# Reading the interface between a minibinder and HypC

The target is the hydrogenase assembly protein HypC from Thermoprotei: MCLGVPAKVLRVWSVGELRYAEVDLGGLSKEVILALDEPVNEGDYVIVHAGMGISKIKEEEVEETLKIWEDLYNQGLHIEQ

The starting design is a 77-residue minibinder: SKMLSKEEMIEYIEVFLQDVRNHATVEEVLDESNRPETIRRHSDALKRHDPSLSDEDAEDIVEDFILWLRIIHNRLN

Co-folded model of the target and the binder:
Amino acid sequence: MCLGVPAKVLRVWSVGELRYAEVDLGGLSKEVILALDEPVNEGDYVIVHAGMGISKIKEEEVEETLKIWEDLYNQGLHIEQ
Amino acid sequence: SKMLSKEEMIEYIEVFLQDVRNHATVEEVLDESNRPETIRRHSDALKRHDPSLSDEDAEDIVEDFILWLRIIHNRLN
């Protein structure tokens, strides 16, 4: 799984067998369905793909991933000040 | 939905970012009021680049790229 967006879990709840989370995506909160087999708690980070939480990721891996994306953003948009 | 290799991700993100640069702005792409049109516009660019992509796969990829763009834009600003 090499594509997906890390998001911080703000809260988690269930409706029947389905689990949902409100996640923080760069300052915007969104509700996603959790499509992974492990427990998810507030403060965890999850990978969001196609509107679903599909796996957990450690916070230190989040920063590494974001650095890669920052490099691609700067290269691709040629944003220089 | 389609899982991208590292090489495919780099290829497609470059197409996406070029399309944003040439035909939109970051602010327009991040504007939720036009989300369906934004997704269609940039997924069409991906499908022109790679005609083997289905509509659903291209849209899923663009949704992920929009989320990444939001996070990076906020970190840099």
């Amino acid at each position: 799984m090499c594509l997906g967006v890390p998001a911080k879990v703000l809260r988690v709840w269930s409706v029947g067998e389905l689990r949902y989370a409100e996640v923080d995506l760069g300052g915007l909160s969104k509700e996603v369905i959790l499509a992974l087999d492990e427990p998810v708690n507030e403060g965890d980070y999850v990978i969001v793909h196609a509107g679903m939480g599909i796996s957990k990721i450690k916070e230190e891996e989040v920063e590494e991933t974001l650095k890669i994306w920052e490099d691609l953003y700067n290269q691709g948009l040629h944003i220089e000040q | 939905s389609k899982m991208l290799s590292k090489e495919e991700m780099i290829e497609y993100i470059e197409v996406f970012l070029q399309d944003v640069r040439n035909h939109a702005t970051v602010e327009e792409v991040l504007d939720e009021s036009n989300r369906p049109e934004t997704i269609r516009r940039h997924s069409d660019a991906l499908k022109r680049h790679d005609p083997s992509l289905s509509d659903e796969d291209a849209e899923d990829i663009v949704e992920d790229f929009i989320l990444w763009l939001r996070i990076i834009h906020n970190r840099l600003n």

The site on HypC has two parts. One includes its N-terminal segment, Met1 to Pro6, and the strand residues Leu25, Leu28, Ile47, His49 and Ile54. The other is a helical surface bearing Trp69, Glu70, Leu72, Tyr73 and Leu77. The binder meets them mainly with its N-terminal loop, helix 1 and helix 4.

The structures and every effect on binding described here are computational predictions, not measurements. Each step alters the running best, initially the starting design, and its substitutions carry forward only if they improve on it.

## Helices 1 and 4 against the target

Step 1 makes L17S in helix 1, where Leu17 rests against the target's Leu77. Binding is expected to stay about the same. Serine still reaches Leu77, while the binder's Lys2 and Leu4 gain backbone hydrogen bonds to the target's Cys2. A large hydrophobic side chain seems unnecessary here.

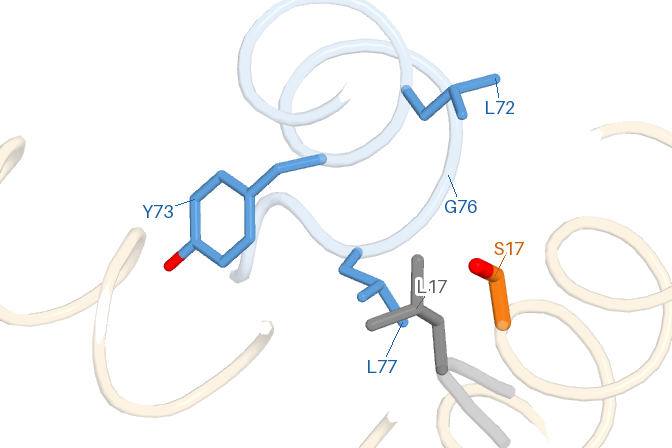
L17S, with the old side chain in gray, the new in orange, and target Leu72, Tyr73 and Leu77 in blue. Each close-up shows one of several predicted models, with close polar atoms joined by dashes; the text follows the consensus of the predictions, so the two can differ.

Step 2 combines I13L and W68Y. Ile13 touches the target's Trp69, while Trp68 in helix 4 lies against target Val5, Pro6, Thr65, Leu66 and Trp69 and hydrogen-bonds to the Gly4 backbone. The pair is expected to make little difference. Leu13 adds target Leu72. Tyr68 gives up Thr65 and Leu66 but keeps the Gly4 bond and forms another to Trp69, perhaps an even trade.

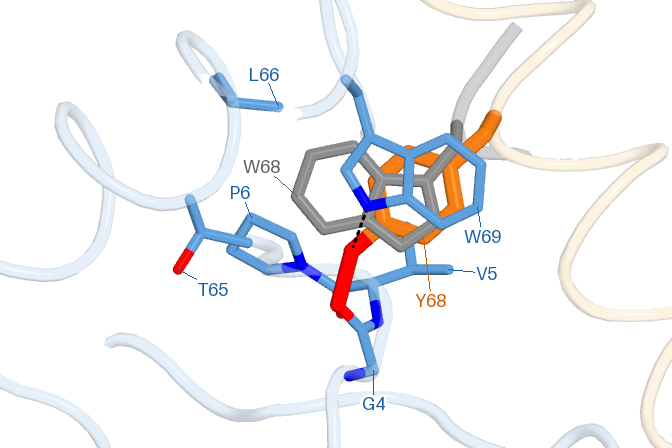
W68Y among target Gly4, Val5, Pro6 and Trp69.

In step 3, I71L changes a helix 4 residue that sits on the target's Leu25. No real change in binding is expected. Leu71 only grazes Leu25 and its neighbors, suggesting that close packing here contributes little.

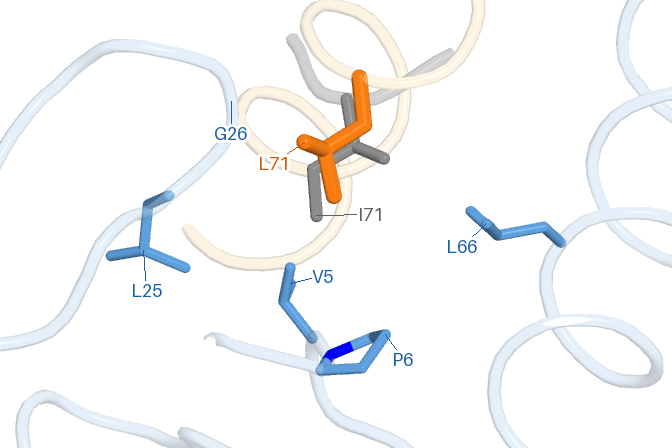
I71L near target Val5, Pro6, Leu25 and Gly26.

Step 4, I72V, shortens a side chain that meets the target's Trp69, Glu70 and Tyr73. This is expected to help, and Val72 enters the running best. Valine touches the same residues, so the contacts do not explain the gain; one carbon fewer may simply fit more comfortably.

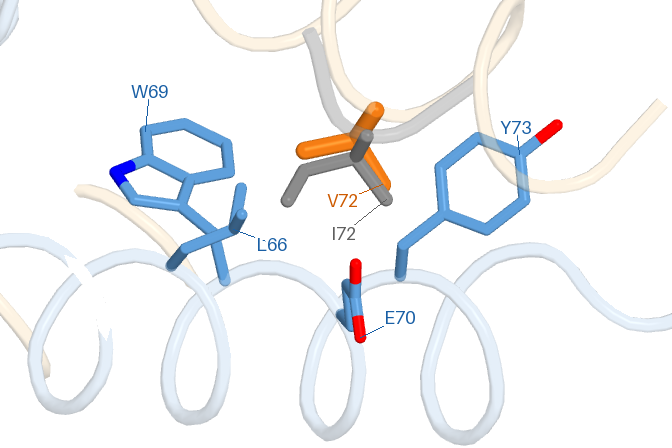
I72V facing target Trp69, Glu70 and Tyr73.

Step 5 pairs F65P with R70D in helix 4. Phe65 contacts the target's Leu3 and Trp69, and Arg70 its Leu28. The expected effect is neutral, although proline usually strains a helix. Pro65 keeps Trp69, Asp70 hardly reaches Leu28, and the binder's Trp68 loses its Gly4 bond. New helix 1 contacts with target Ile68 and Gly76 may compensate.

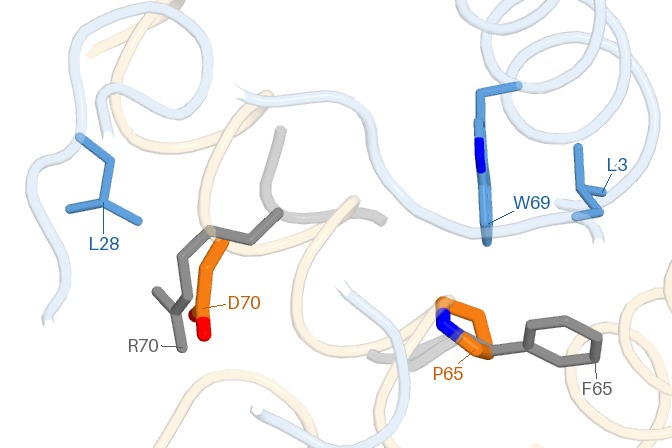
F65P and R70D with target Leu3, Leu28 and Trp69.

Step 6 makes S5E and L69F. The loop residue Ser5 brushes the target's Met1, and Leu69 in helix 4 leans on its Tyr73. Together they are expected neither to help nor to hurt. Glu5 has no lasting partner, and Phe69 adds target Leu77, a gain possibly offset by the lost hydrogen bond from the binder's Asn77 to Tyr73.

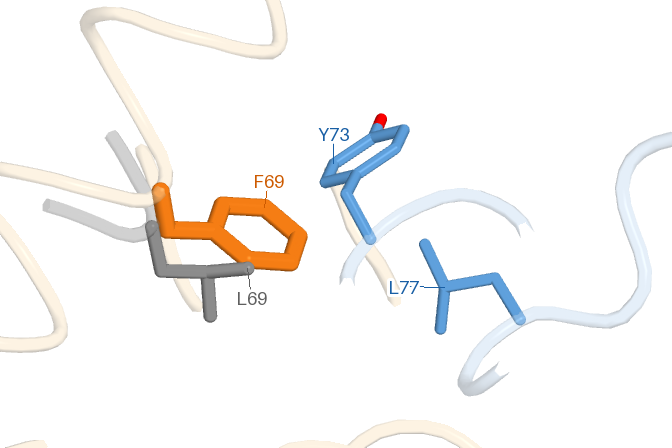
L69F beside target Tyr73 and Leu77.

## Around the target's Trp69 and Tyr73

Step 7 brings I13A and L17Y to helix 1. In the running best, Ile13 touches the target's Trp69 and Leu72, and Leu17 its Leu72 and Leu77. The combination is expected to help, and both are kept. Ala13 retains Trp69, which the binder's Met9 now also reaches, and Tyr17 adds target Tyr73 and Gly76. Redistributing bulk may seat the helix better, but neither substitution can be credited alone.

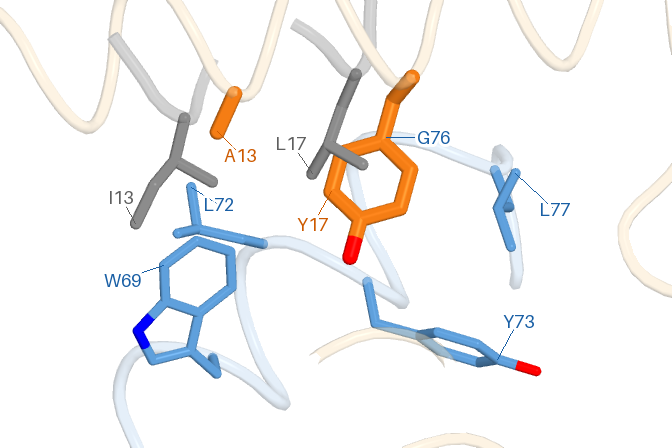
L17Y and I13A against target Trp69, Leu72, Tyr73 and Leu77.

Step 8 tries R70K and N77H. Arg70 lies on the target's Leu28, and the terminal Asn77 skims its Tyr73. These changes are expected to hurt and are dropped. Lys70 keeps Leu28 and His77 hydrogen-bonds to Tyr73, while the binder's Met9 leaves target Met1. The contacts offer no clear cause.

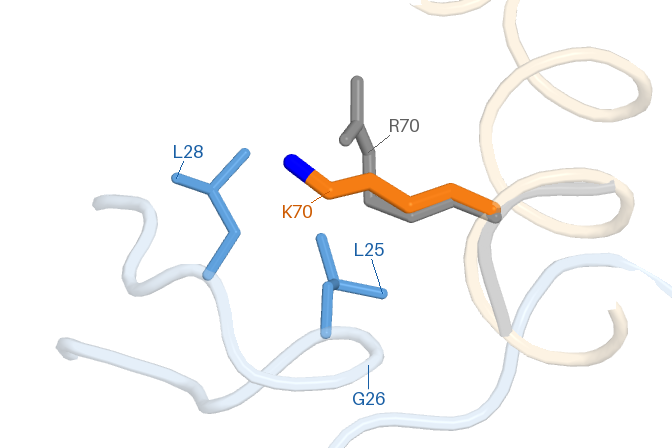
R70K near target Leu25, Gly26 and Leu28.

Step 9 applies Y17L and F65A. Tyr17 spans the target's Leu72, Tyr73, Gly76 and Leu77, while Phe65 now touches only its Trp69. The pair is expected to help, so the running best takes Ala65 and returns to Leu17. Leucine contacts target Trp69, Leu72 and Leu77, and alanine makes only glancing contact. In the binder's loop, Lys2 gains a backbone hydrogen bond to target Cys2, and Met3 reaches target Ile47. Removing bulk may let the loop settle, though the two effects cannot be separated.

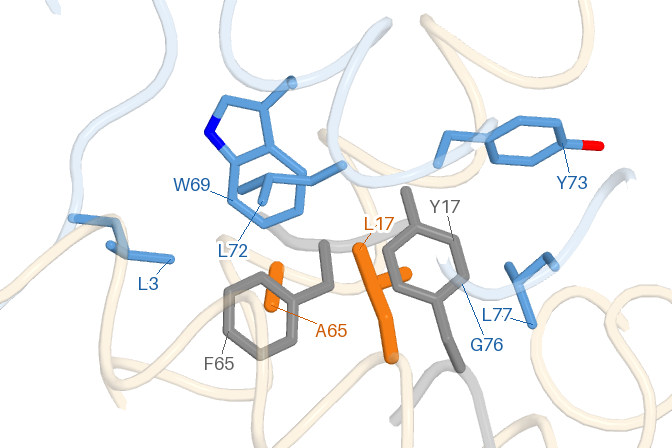
Y17L and F65A with target Leu3, Trp69, Leu72 and Leu77.

## The target's N-terminal segment and its neighbors

Step 10 joins M3F to A65F. Met3 nestles among the target's Leu3, Gly4, Ile47 and Ile54, while Ala65 scarcely reaches its Leu3 and Trp69. This is expected to hurt badly. Phe65 regains both partners, but Phe3 has no stable contact, and the binder's Leu4 loses its backbone bond to target Cys2. A rigid ring may not fit where flexible methionine does, although the restored Phe65 could share the blame.

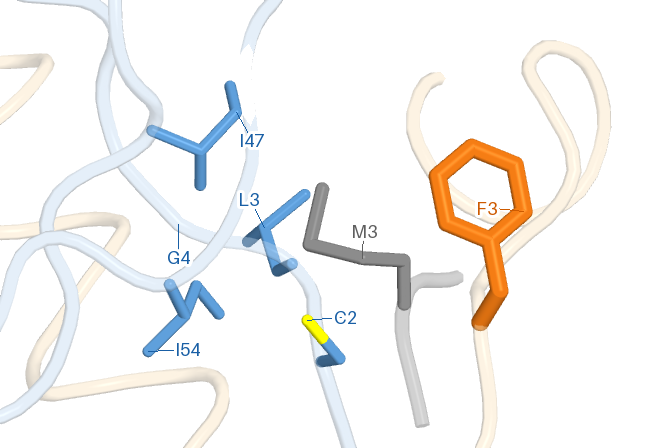
M3F with target Leu3, Gly4, Ile47 and Ile54.

Step 11 makes W68A and V72Y. Trp68 bridges the target's N-terminal segment and its helix, and Val72 meets target Trp69, Glu70 and Tyr73. The substitutions are expected to hurt a great deal. Ala68 touches only Trp69 and Tyr73, while Tyr72 leaves Trp69 and hydrogen-bonds to target Asn74. Losing the bridge while adding bulk one turn away plausibly shifts helix 4.

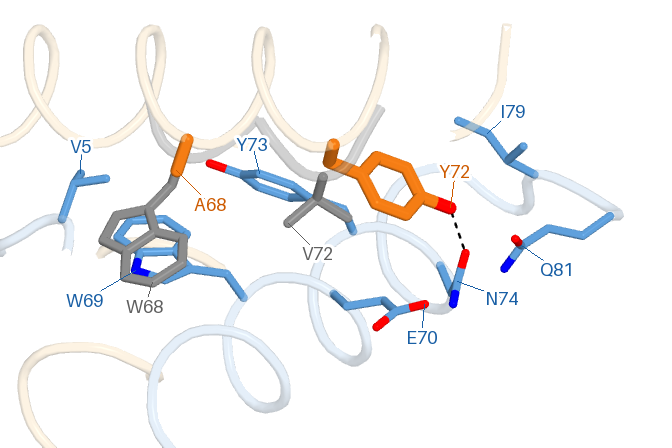
W68A and V72Y among target Val5, Trp69, Glu70, Tyr73 and Asn74.

Step 12 combines D64L and L76V in helix 4. Asp64 hydrogen-bonds to the target's His49 and to the backbone of its Leu3 and Gly4; Leu76 rests on target Glu70 and Tyr73. Binding is expected to suffer severely. Leu64 merely touches Gly4, and Val76 keeps only Tyr73. Leucine's side chain cannot form hydrogen bonds, a likely cause that this pair does not isolate.

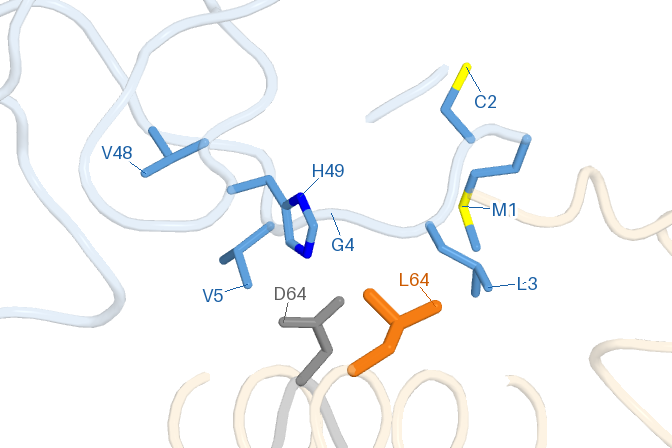
D64L beside target Leu3, Gly4, Val5 and His49.

In step 13, L67A trims a helix 4 residue lying across the target's Val5 and Leu25. Predicted binding is essentially unchanged. Ala67 keeps only Val5, again suggesting that an individual contact with Leu25 is dispensable.

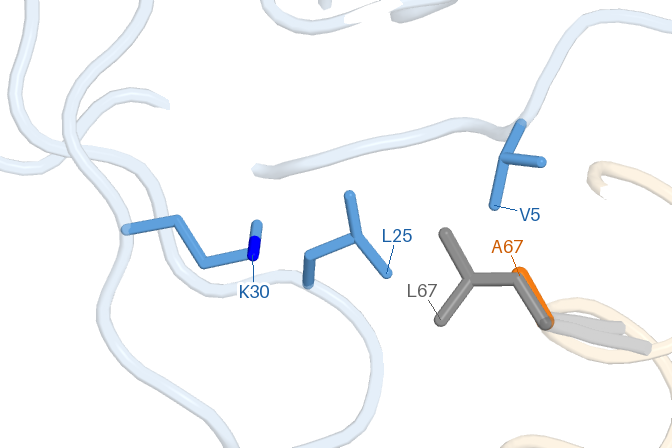
L67A near target Val5 and Leu25.

Step 14 makes D64N alone, at the aspartate bonded to the target's Leu3, Gly4 and His49. It is expected to hurt greatly. Of those hydrogen bonds, Asn64 keeps only the one to Leu3, and the binder's loop loses contacts with target Cys2 and Ile47. Asparagine is similar in size but uncharged, with a donor replacing an acceptor oxygen, so this spot probably needs the carboxylate.

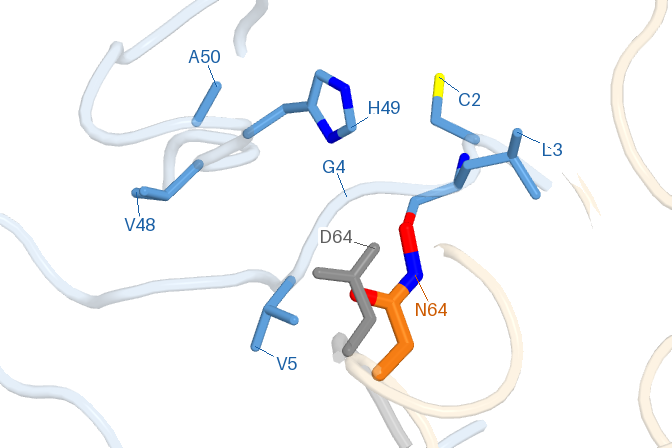
D64N with target Leu3, Gly4, Val5 and His49.

Step 15 tries M3L and V26L. Met3 contacts the target's Leu3, Gly4, Ile47 and Ile54, and Val26 in helix 2 grazes its Leu77. Little change in binding is expected. The leucine at position 3 holds on to both isoleucines, which may be enough, while Leu26 stays at the fringe.

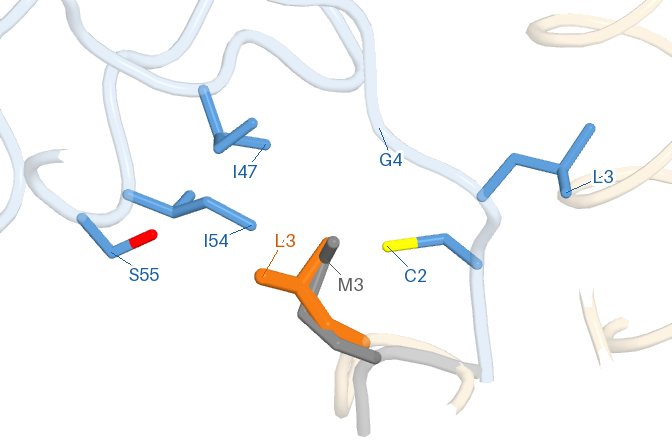
M3L beside target Leu3, Gly4, Ile47 and Ile54.

## Toward the target's C-terminus

Step 16 pairs E14W with W68N. Glu14 in helix 1 touches the target's Leu72, and Trp68 reaches from the target's Gly4 backbone to its helix. The net effect is expected to be neutral. Asn68 preserves the Gly4 bond and contact with target Val5 and Trp69, while Trp14 adds target Gln75 and Gly76. The bridge may matter more than the ring, or Trp14 may be masking a loss.

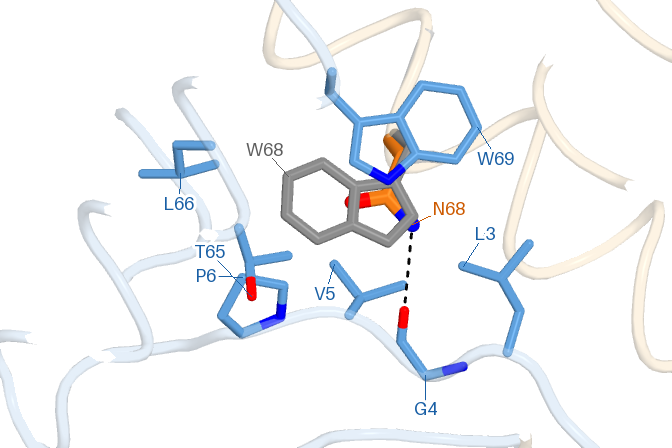
W68N among target Gly4, Val5, Pro6 and Trp69.

Step 17, R21P, replaces a helix 1 arginine that lies against the target's Leu77 and forms a salt bridge with its Glu80. Binding is expected to hold roughly steady. Pro21 only brushes target Gly76, so the salt bridge appears to add little, as is common when water competes for the charges.

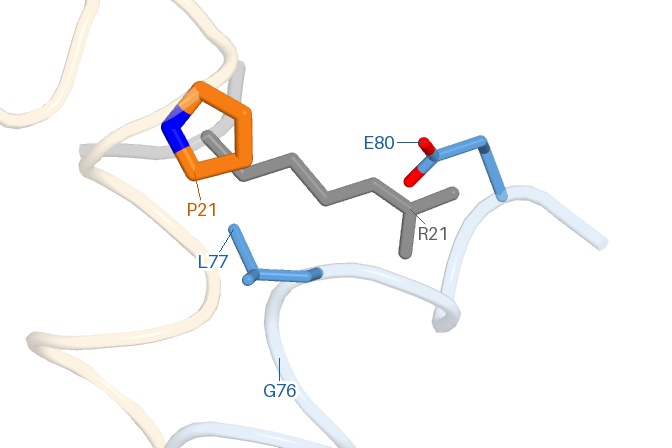
R21P near target Gly76, Leu77 and Glu80.

Step 18 makes R21H at the same arginine, with its contacts to target Leu77 and Glu80. This too is expected neither to help nor to hurt. His21 touches target Leu77 and Ile79 without a salt bridge, consistent with a tolerant position.

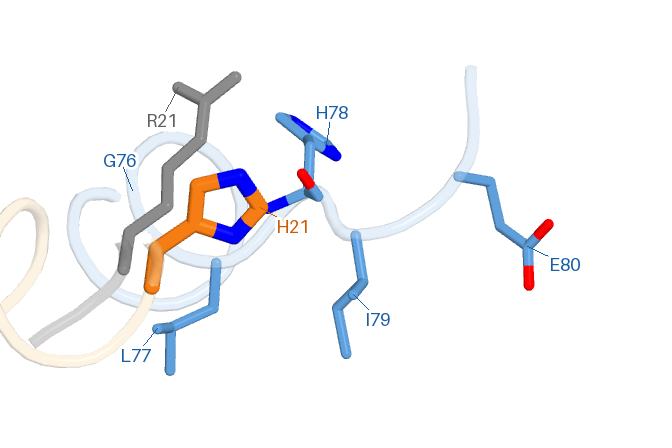
R21H beside target Leu77, Ile79 and Glu80.

## The whole interface

The overall best design comes from step 9 and carries I13A, F65A and I72V: SKMLSKEEMIEYAEVFLQDVRNHATVEEVLDESNRPETIRRHSDALKRHDPSLSDEDAEDIVEDAILWLRIVHNRLN

It is predicted to bind far better than the start, and its interface is modelled with confidence.

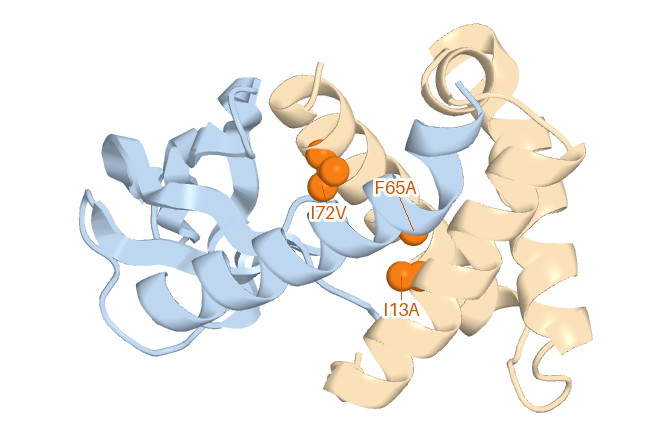
The final complex, with the target in pale blue, the binder in pale orange, and the side chains changed by I13A, F65A and I72V as orange spheres.

The predictions most clearly favor aspartate at binder position 64, hydrogen-bonded to the target's His49 and its Leu3 and Gly4 backbone. Nearby, they favor a binder loop that pairs with the backbone of target Cys2 and places methionine or leucine at position 3 against target Ile47 and Ile54. Binder position 68 appears to suit a side chain that can hydrogen-bond to Gly4 while reaching the target's Trp69. Tryptophan does this, as do tyrosine and asparagine, each tested alongside another substitution.

Around the target's Trp69, the predictions favor compact hydrophobic residues: valine at binder position 72 and, less certainly because they arrive in pairs, alanine at 13 and 65. Binder positions 21, 67 and 71 tolerate the replacements tried. The main thing to avoid is losing the carboxylate at 64. Aromatic rings at 3, 65 or 72 and alanine at 68 also call for caution, since each belongs to a pair expected to hurt greatly.